Scientist: The target is cold shock protein CspA from Rhodobacterales: MPSGTVKWFNTTKGYGFIEPDEGGKDVFVHISQVERSGLTGLSDNMKVGYELTEGRDGRQMAGDIRPL

The starting nanobody, numbered sequentially along its chain, is: QVQLQESGGGLVQPGGSLRLSCAASGRTVDVLSVGWFRQAPGKGREFVASIIVEKGIADYTDSVKGRFTISRDNAKNTMYLQMNNLKPEDTATYYCARQDEEDYDPDDLSTMHWGQGTQVTVSS

Backbone model:
Amino acid sequence: MPSGTVKWFNTTKGYGFIEPDEGGKDVFVHISQVERSGLTGLSDNMKVGYELTEGRDGRQMAGDIRPL
Amino acid sequence: QVQLQESGGGLVQPGGSLRLSCAASGRTVDVLSVGWFRQAPGKGREFVASIIVEKGIADYTDSVKGRFTISRDNAKNTMYLQMNNLKPEDTATYYCARQDEEDYDPDDLSTMHWGQGTQVTVSS
């Protein structure tokens, strides 16, 4: 299961980024995926598990987000 | 009220290169991402590459990785797609695309702002 730390999440803009524990590029996360995960938002520096998913726009992002 | 204008398409031999440009005019605040899609005859419009503006994070479809490079010139409000080692399968109409933060929905492409398209043909 991929995991990482929320770098920041801006609830007004509706998106943020997760720093993967295994390194590599930051992972984009959108409020739509946060809400589908049963959450209302993410906090900076929060540790999370997630899965990589892809929107219809072709962009990879975090989905199935779980606080750790 | 954003207007997108593509340029740089053309006819090129296999192995050749083209650089596409996309100039944006009108309101440009609160942009989430800019990118390129393409459509071959008889197919749906397919994702090619995009940049998330905030972090400059680029994504590419697998078939173009290592050959195409997306970039932005923020001062000129212009996006580019450098296409190297072109193959016949890259033949398509290429569309510049933009998504604003306010109406972005990863599952709803109807909120995207599209250019008119520029033709790229790769043929001997």

Colleague: All structures and binding outcomes here are computed predictions, not assay measurements.

Scientist: What happens with V29E, D30G, K55E and A58I in the binder?

Colleague: The modelled interface improves, and this becomes the working design. Binder K55 pairs with target D26 but sits near the like-charged K7. E55 reverses that arrangement, forming a salt bridge with target K7 and a hydrogen bond to W8 while staying against F17. That CDR2 exchange may explain the gain, though it is not isolated. Binder positions 29 and 30 make no lasting contact, and 58 keeps its backbone hydrogen bond to target K25.

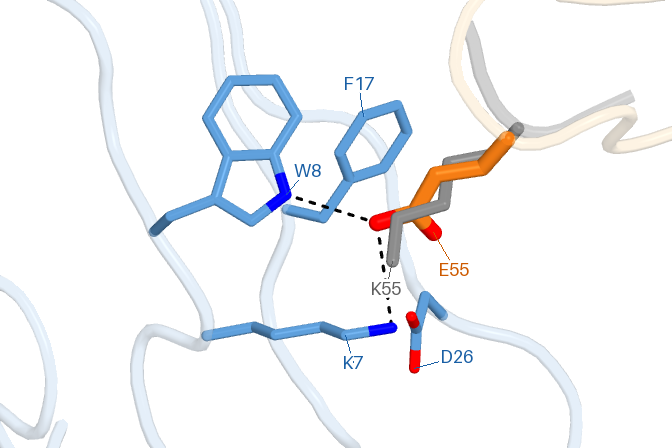
Binder K55E beside target K7, W8, F17 and D26, with the old side chain gray, the new one orange and target residues blue. Each close-up shows one of several predicted models, with close polar atoms joined by dashes; only those that persist from model to model count as bonds in the text.

Scientist: What about S33D, P106L, D107E and L109Y?

Colleague: The calculation strongly disfavors them. In the working design, binder S33 hydrogen-bonds to target R59, P106 rests against target S32 and M61, D107 pairs with target R36, and L109 touches target R56 and D57. The variant cannot be placed reliably, so which change matters is unclear.

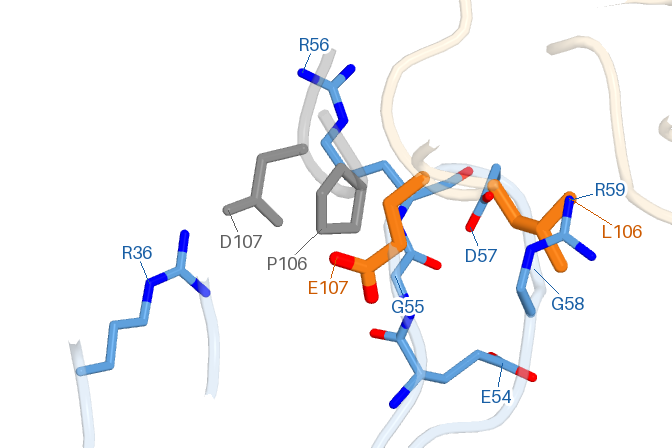
Binder P106L and D107E overlaid on the earlier pose, near target R36, R56 and D57.

Scientist: And I57N, Q99V and M112Y?

Colleague: These are expected to help, and all are carried forward. Binder M112 has no stable contact, whereas Y112 lies against target D57 and hydrogen-bonds to it and R59. A ring tipped with a hydroxyl plausibly suits that charged loop, although the substitutions come together. Binder N57 keeps isoleucine's contact with target F17 but no longer leans on D26, and binder V99 only grazes target R59.

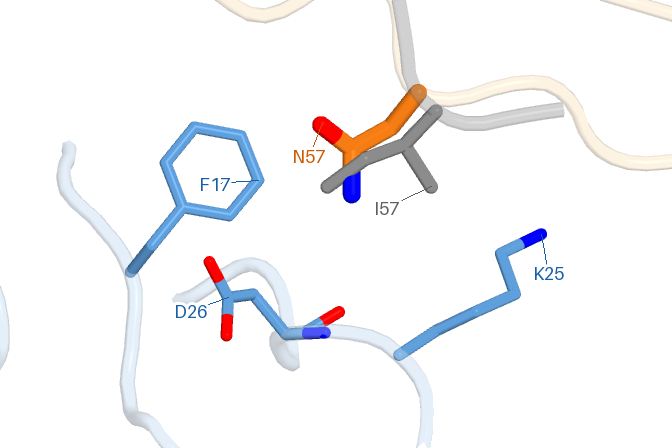
Binder I57N beside target F17, K25 and D26.

Scientist: How do E55Y, N57H and Y104E fare?

Colleague: They are computed to be very unfavorable, leaving no dependable binding geometry. Tyrosine cannot reproduce binder E55's salt bridge with target K7, and histidine alters a contact with target F17. Binder Y104's ring, which lies against target F28 and H30, gives way to an acid near target D57. Any of these could contribute.

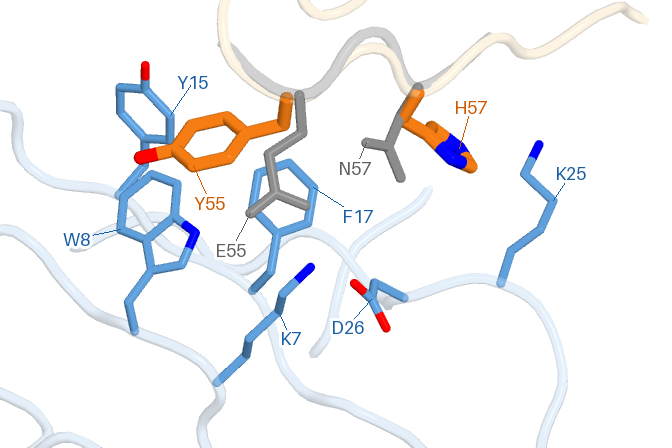
Binder E55Y and N57H overlaid on the earlier pose, near target K7, W8, F17 and D26.

Scientist: Suppose the substitutions are L32V, I58L, Y104R and L109I.

Colleague: That set is expected to hurt badly, and its placement is uncertain. Valine may fall short of target Y15 and F28, which binder L32 reaches from CDR1, and arginine may replace Y104's aromatic packing poorly. The other swaps reshape residues that meet target K25 and D57, so the cause remains unresolved.

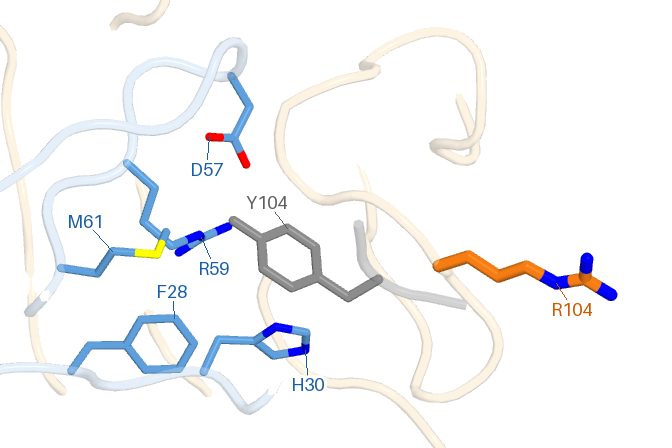
Binder Y104R overlaid on the earlier pose, near target F28, H30, D57 and R59.

Scientist: What do N57K, P106L, D107A and Y112R do?

Colleague: The modelled interface deteriorates sharply, with no trustworthy pose. Alanine removes the acid that pairs with target R36, leucine replaces a rigid proline against target M61, and arginine removes the ring beside target D57. The added positive charge may also suit this arginine-rich region poorly.

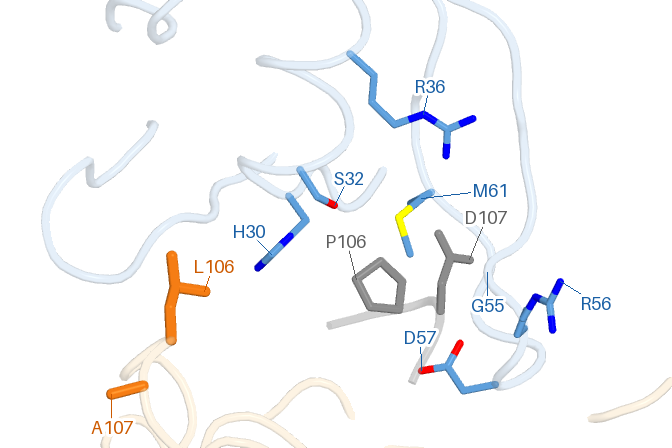
Binder P106L and D107A overlaid on the earlier pose, near target R36, R56 and M61.

Scientist: What about G56D alone?

Colleague: It is strongly favored by the calculation and joins the working design. Neither glycine nor aspartate at this CDR2 position holds a target contact. Elsewhere, binder F47 gains packing against target G58 and R59, as does binder I52 against R59, while binder S33, Y104 and Y112 lose their hydrogen bonds to that arginine. An indirect effect on loop shape is possible, but the contacts do not clearly explain so large a gain.

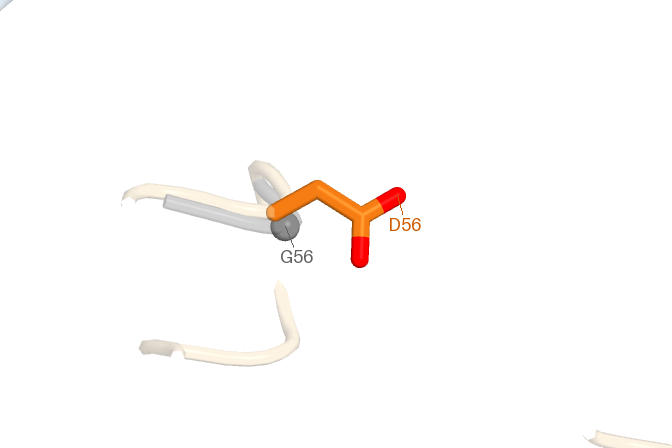
Binder G56D, with no target residue close enough to be drawn.

Scientist: How does a variant with I52A, N57H and D59Y compare?

Colleague: It is computed to be far less favorable. Binder A52 loses isoleucine's contacts with target F17 and F28. Binder H57 meets target K25 instead of F17, D26 and R59. Binder Y59 lies along target G58, R59 and Q60 but lacks aspartate's salt bridges to K25 and R59. The new contacts apparently cannot repay the lost packing and charge pairing.

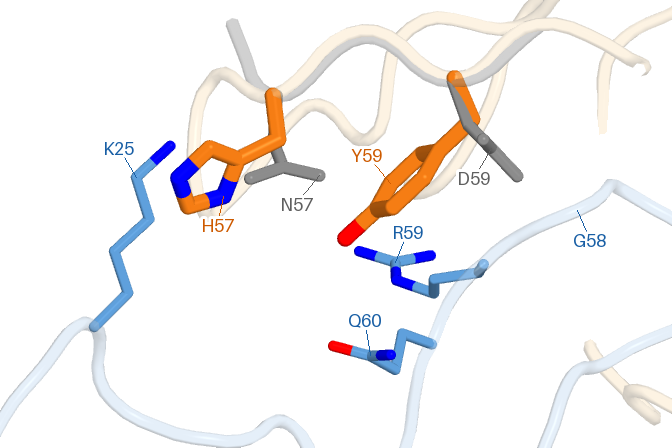
Binder D59Y and N57H near target K25, G58, R59 and Q60, with the old binder overlaid on the new pose.

Scientist: And E54A, E55F, D59T and P106A?

Colleague: The calculation disfavors them heavily. Binder E54 loses its salt bridge to target K13, E55 its bridge to target K7, and D59 its bridges to target K25 and R59. Binder F55 still touches target K7, W8 and F17, and A106 keeps proline's backbone hydrogen bonds, though not its packing. Lost charge pairing seems a likely contributor.

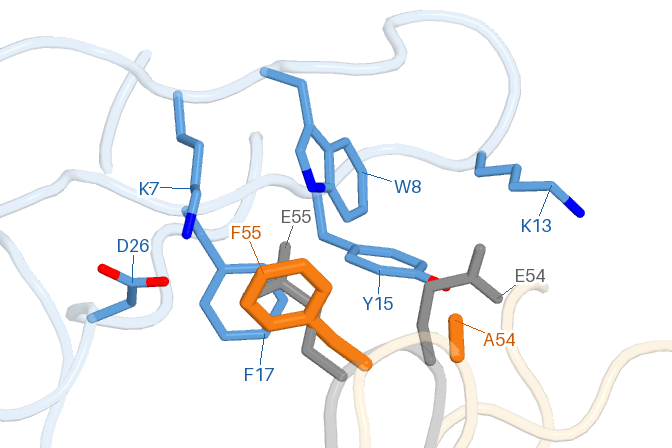
Binder E55F and E54A beside target K7, W8, K13, Y15 and F17.

Scientist: What follows from I52V, E101D and Y104R?

Colleague: They are expected to hurt greatly, and no reliable pose emerges. Shortening binder I52 could loosen its fit against target F17 and F28, while shortening binder E101 could strain its bonds to target K13 and Y15. Y104 is again replaced in a disfavored variant, but not by itself.

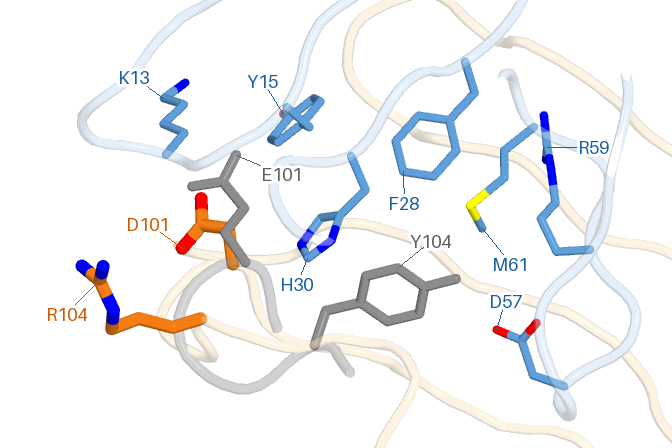
Binder Y104R and E101D overlaid on the earlier pose, near target K13, Y15, F28 and H30.

Scientist: What does I52A do on its own?

Colleague: The modelled interface deteriorates severely. Binder I52 fits against target F17, F28 and R59, whereas alanine only brushes F17 and R59 and misses F28. Because the substitution stands alone, it supports the inference that this aromatic patch needs a substantial hydrophobic side chain to cover it.

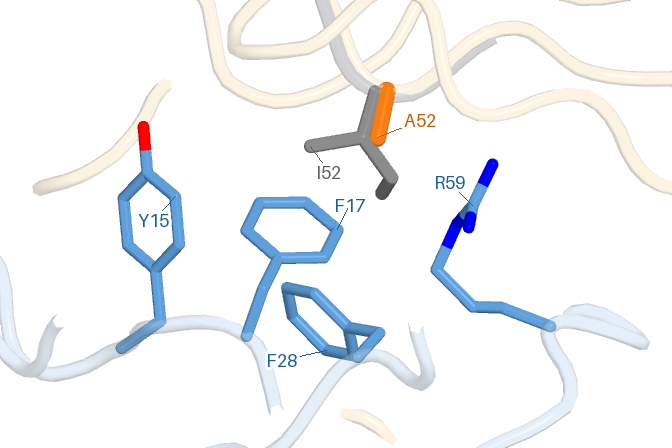
Binder I52A beside target Y15, F17, F28 and R59.

Scientist: And D59E?

Colleague: It is computed to be unfavorable. Glutamate keeps the salt bridge with target R59 but loses the one with K25, along with the hydrogen bond to target Q60's backbone. The charge is unchanged, so aspartate's shorter reach probably positions the carboxylate better among these partners.

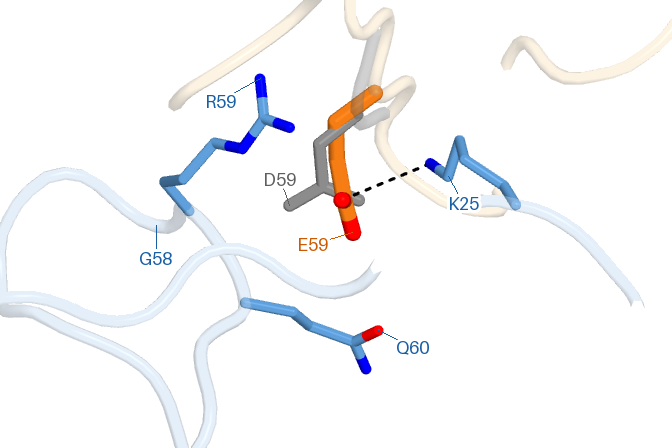
Binder D59E beside target K25, R59 and Q60.

Scientist: How about I58L, D59G and P106K?

Colleague: The calculation disfavors this variant. Binder L58 retains the backbone bond to target K25, but G59 gives up aspartate's salt bridges. Binder K106 keeps the backbone bonds to target R56 and D57 while bringing positive charge near target R36, which loses its pairing with binder D107. Repulsion there may add to the cost of removing the acid.

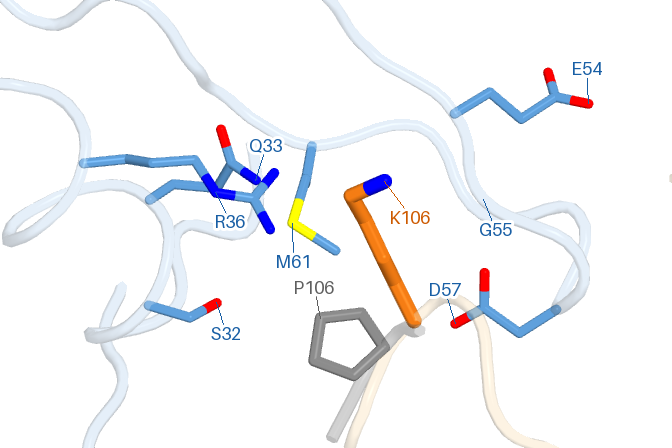
Binder P106K beside target S32, R36, G55 and M61.

Scientist: What is the effect of Y112H?

Colleague: It is expected to hurt a great deal. Binder Y112 rests on target D57 and hydrogen-bonds to it, while histidine makes no persistent contact. Binder D59's salt bridge with target R59 also disappears. The smaller ring presumably cannot span the gap that tyrosine does.

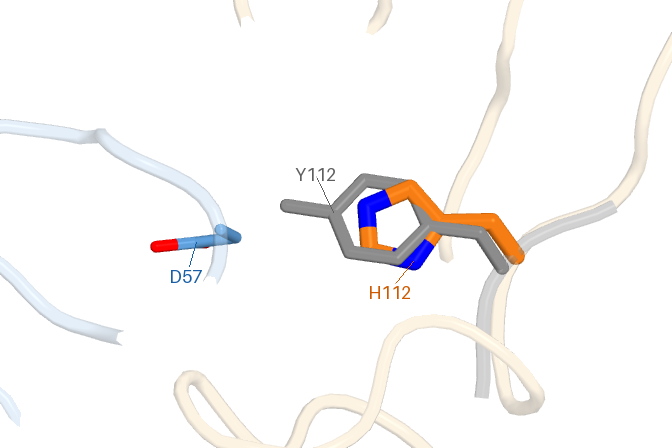
Binder Y112H beside target D57.

Scientist: And I58A, V99Q and Y112P together?

Colleague: They are strongly disfavored by the calculation. Binder positions 58 and 99 revert to their starting residues with no change in contacts, while proline loses tyrosine's hold on target D57. Given Y112H, that loss is the likeliest cause, though the reversions may contribute.

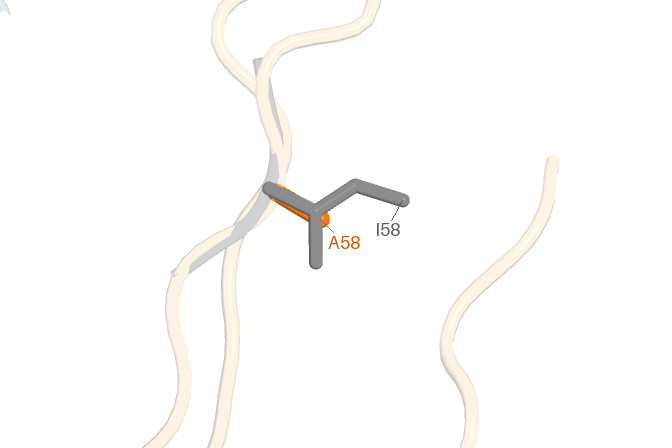
Binder I58A, with no target residue close enough to be drawn.

Scientist: What happens with N57G, I58R and P106T?

Colleague: The modelled interface deteriorates greatly, and the binder shifts. Glycine loses binder N57's contacts with target F17, D26 and R59, although binder R58 keeps the backbone bond to target K25. Threonine gains a hydrogen bond to target S32 but loses the backbone bond to D57. Binder D59 also parts from target R59, so the damage is hard to assign.

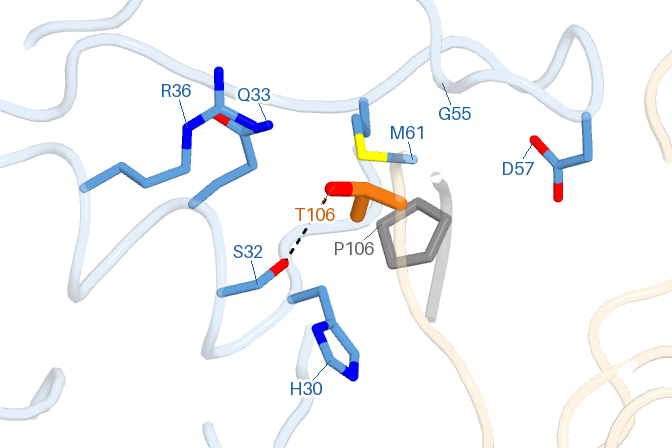
Binder P106T beside target H30, S32, D57 and M61.

Scientist: What about N57F?

Colleague: It is computed to be roughly neutral, so the working design keeps N57. Phenylalanine trades asparagine's hydrogen bonds for packing against target F17, K25 and D26. Target R59 regains hydrogen bonds with binder S33, Y104 and Y112 while losing contact with binder F47 and I52. These exchanges appear to balance.

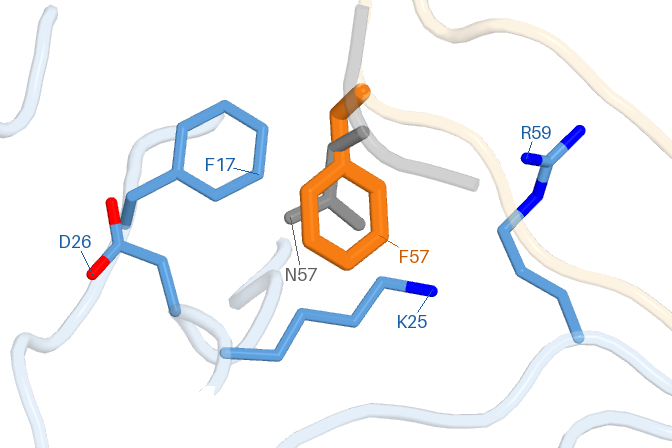
Binder N57F beside target F17, K25, D26 and R59.

Scientist: Which design is best overall?

Colleague: The one carrying V29E, D30G, K55E, G56D, I57N, A58I, Q99V and M112Y. It is computed to be far more favorable than the start, with a confidently predicted interface: QVQLQESGGGLVQPGGSLRLSCAASGRTEGVLSVGWFRQAPGKGREFVASIIVEEDNIDYTDSVKGRFTISRDNAKNTMYLQMNNLKPEDTATYYCARVDEEDYDPDDLSTYHWGQGTQVTVSS

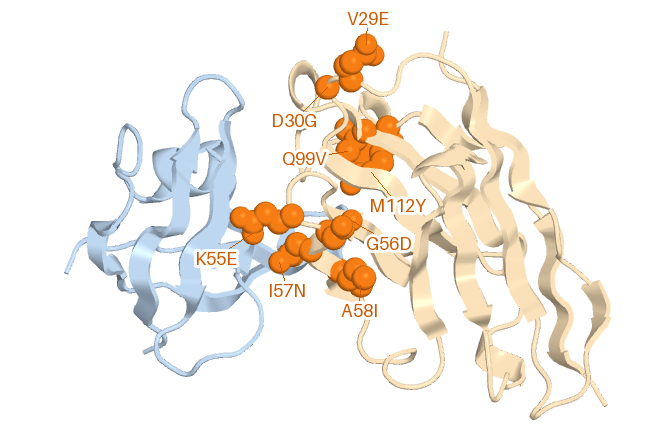
The final complex, with the target pale blue, the binder pale orange and side chains that differ from the start as orange spheres.

Scientist: So what does this target want from a binder?

Colleague: The predictions favor hydrophobic cover for the target's aromatic surface around Y15, F17, F28 and H30, supplied by binder L32, I52 and Y104. Around it they favor acids facing basic residues: binder E54 and E101 at target K13, E55 at target K7, D59 at target K25 and R59, and D107 at target R36. Binder P106 and Y112 hold the loop containing target D57.

Single substitutions give the clearest support for a bulky hydrophobe at binder position 52, a short acid at 59, tyrosine at 112 and aspartate at 56, although that aspartate makes no steady contact. Position 57 accepts asparagine or phenylalanine. The other preferences rest on contacts and combined changes, so they are less certain. The predictions argue against shrinking 52 or 112 and lengthening 59, and more tentatively against replacing Y104, stripping the interface acids or placing positive charge near target R36.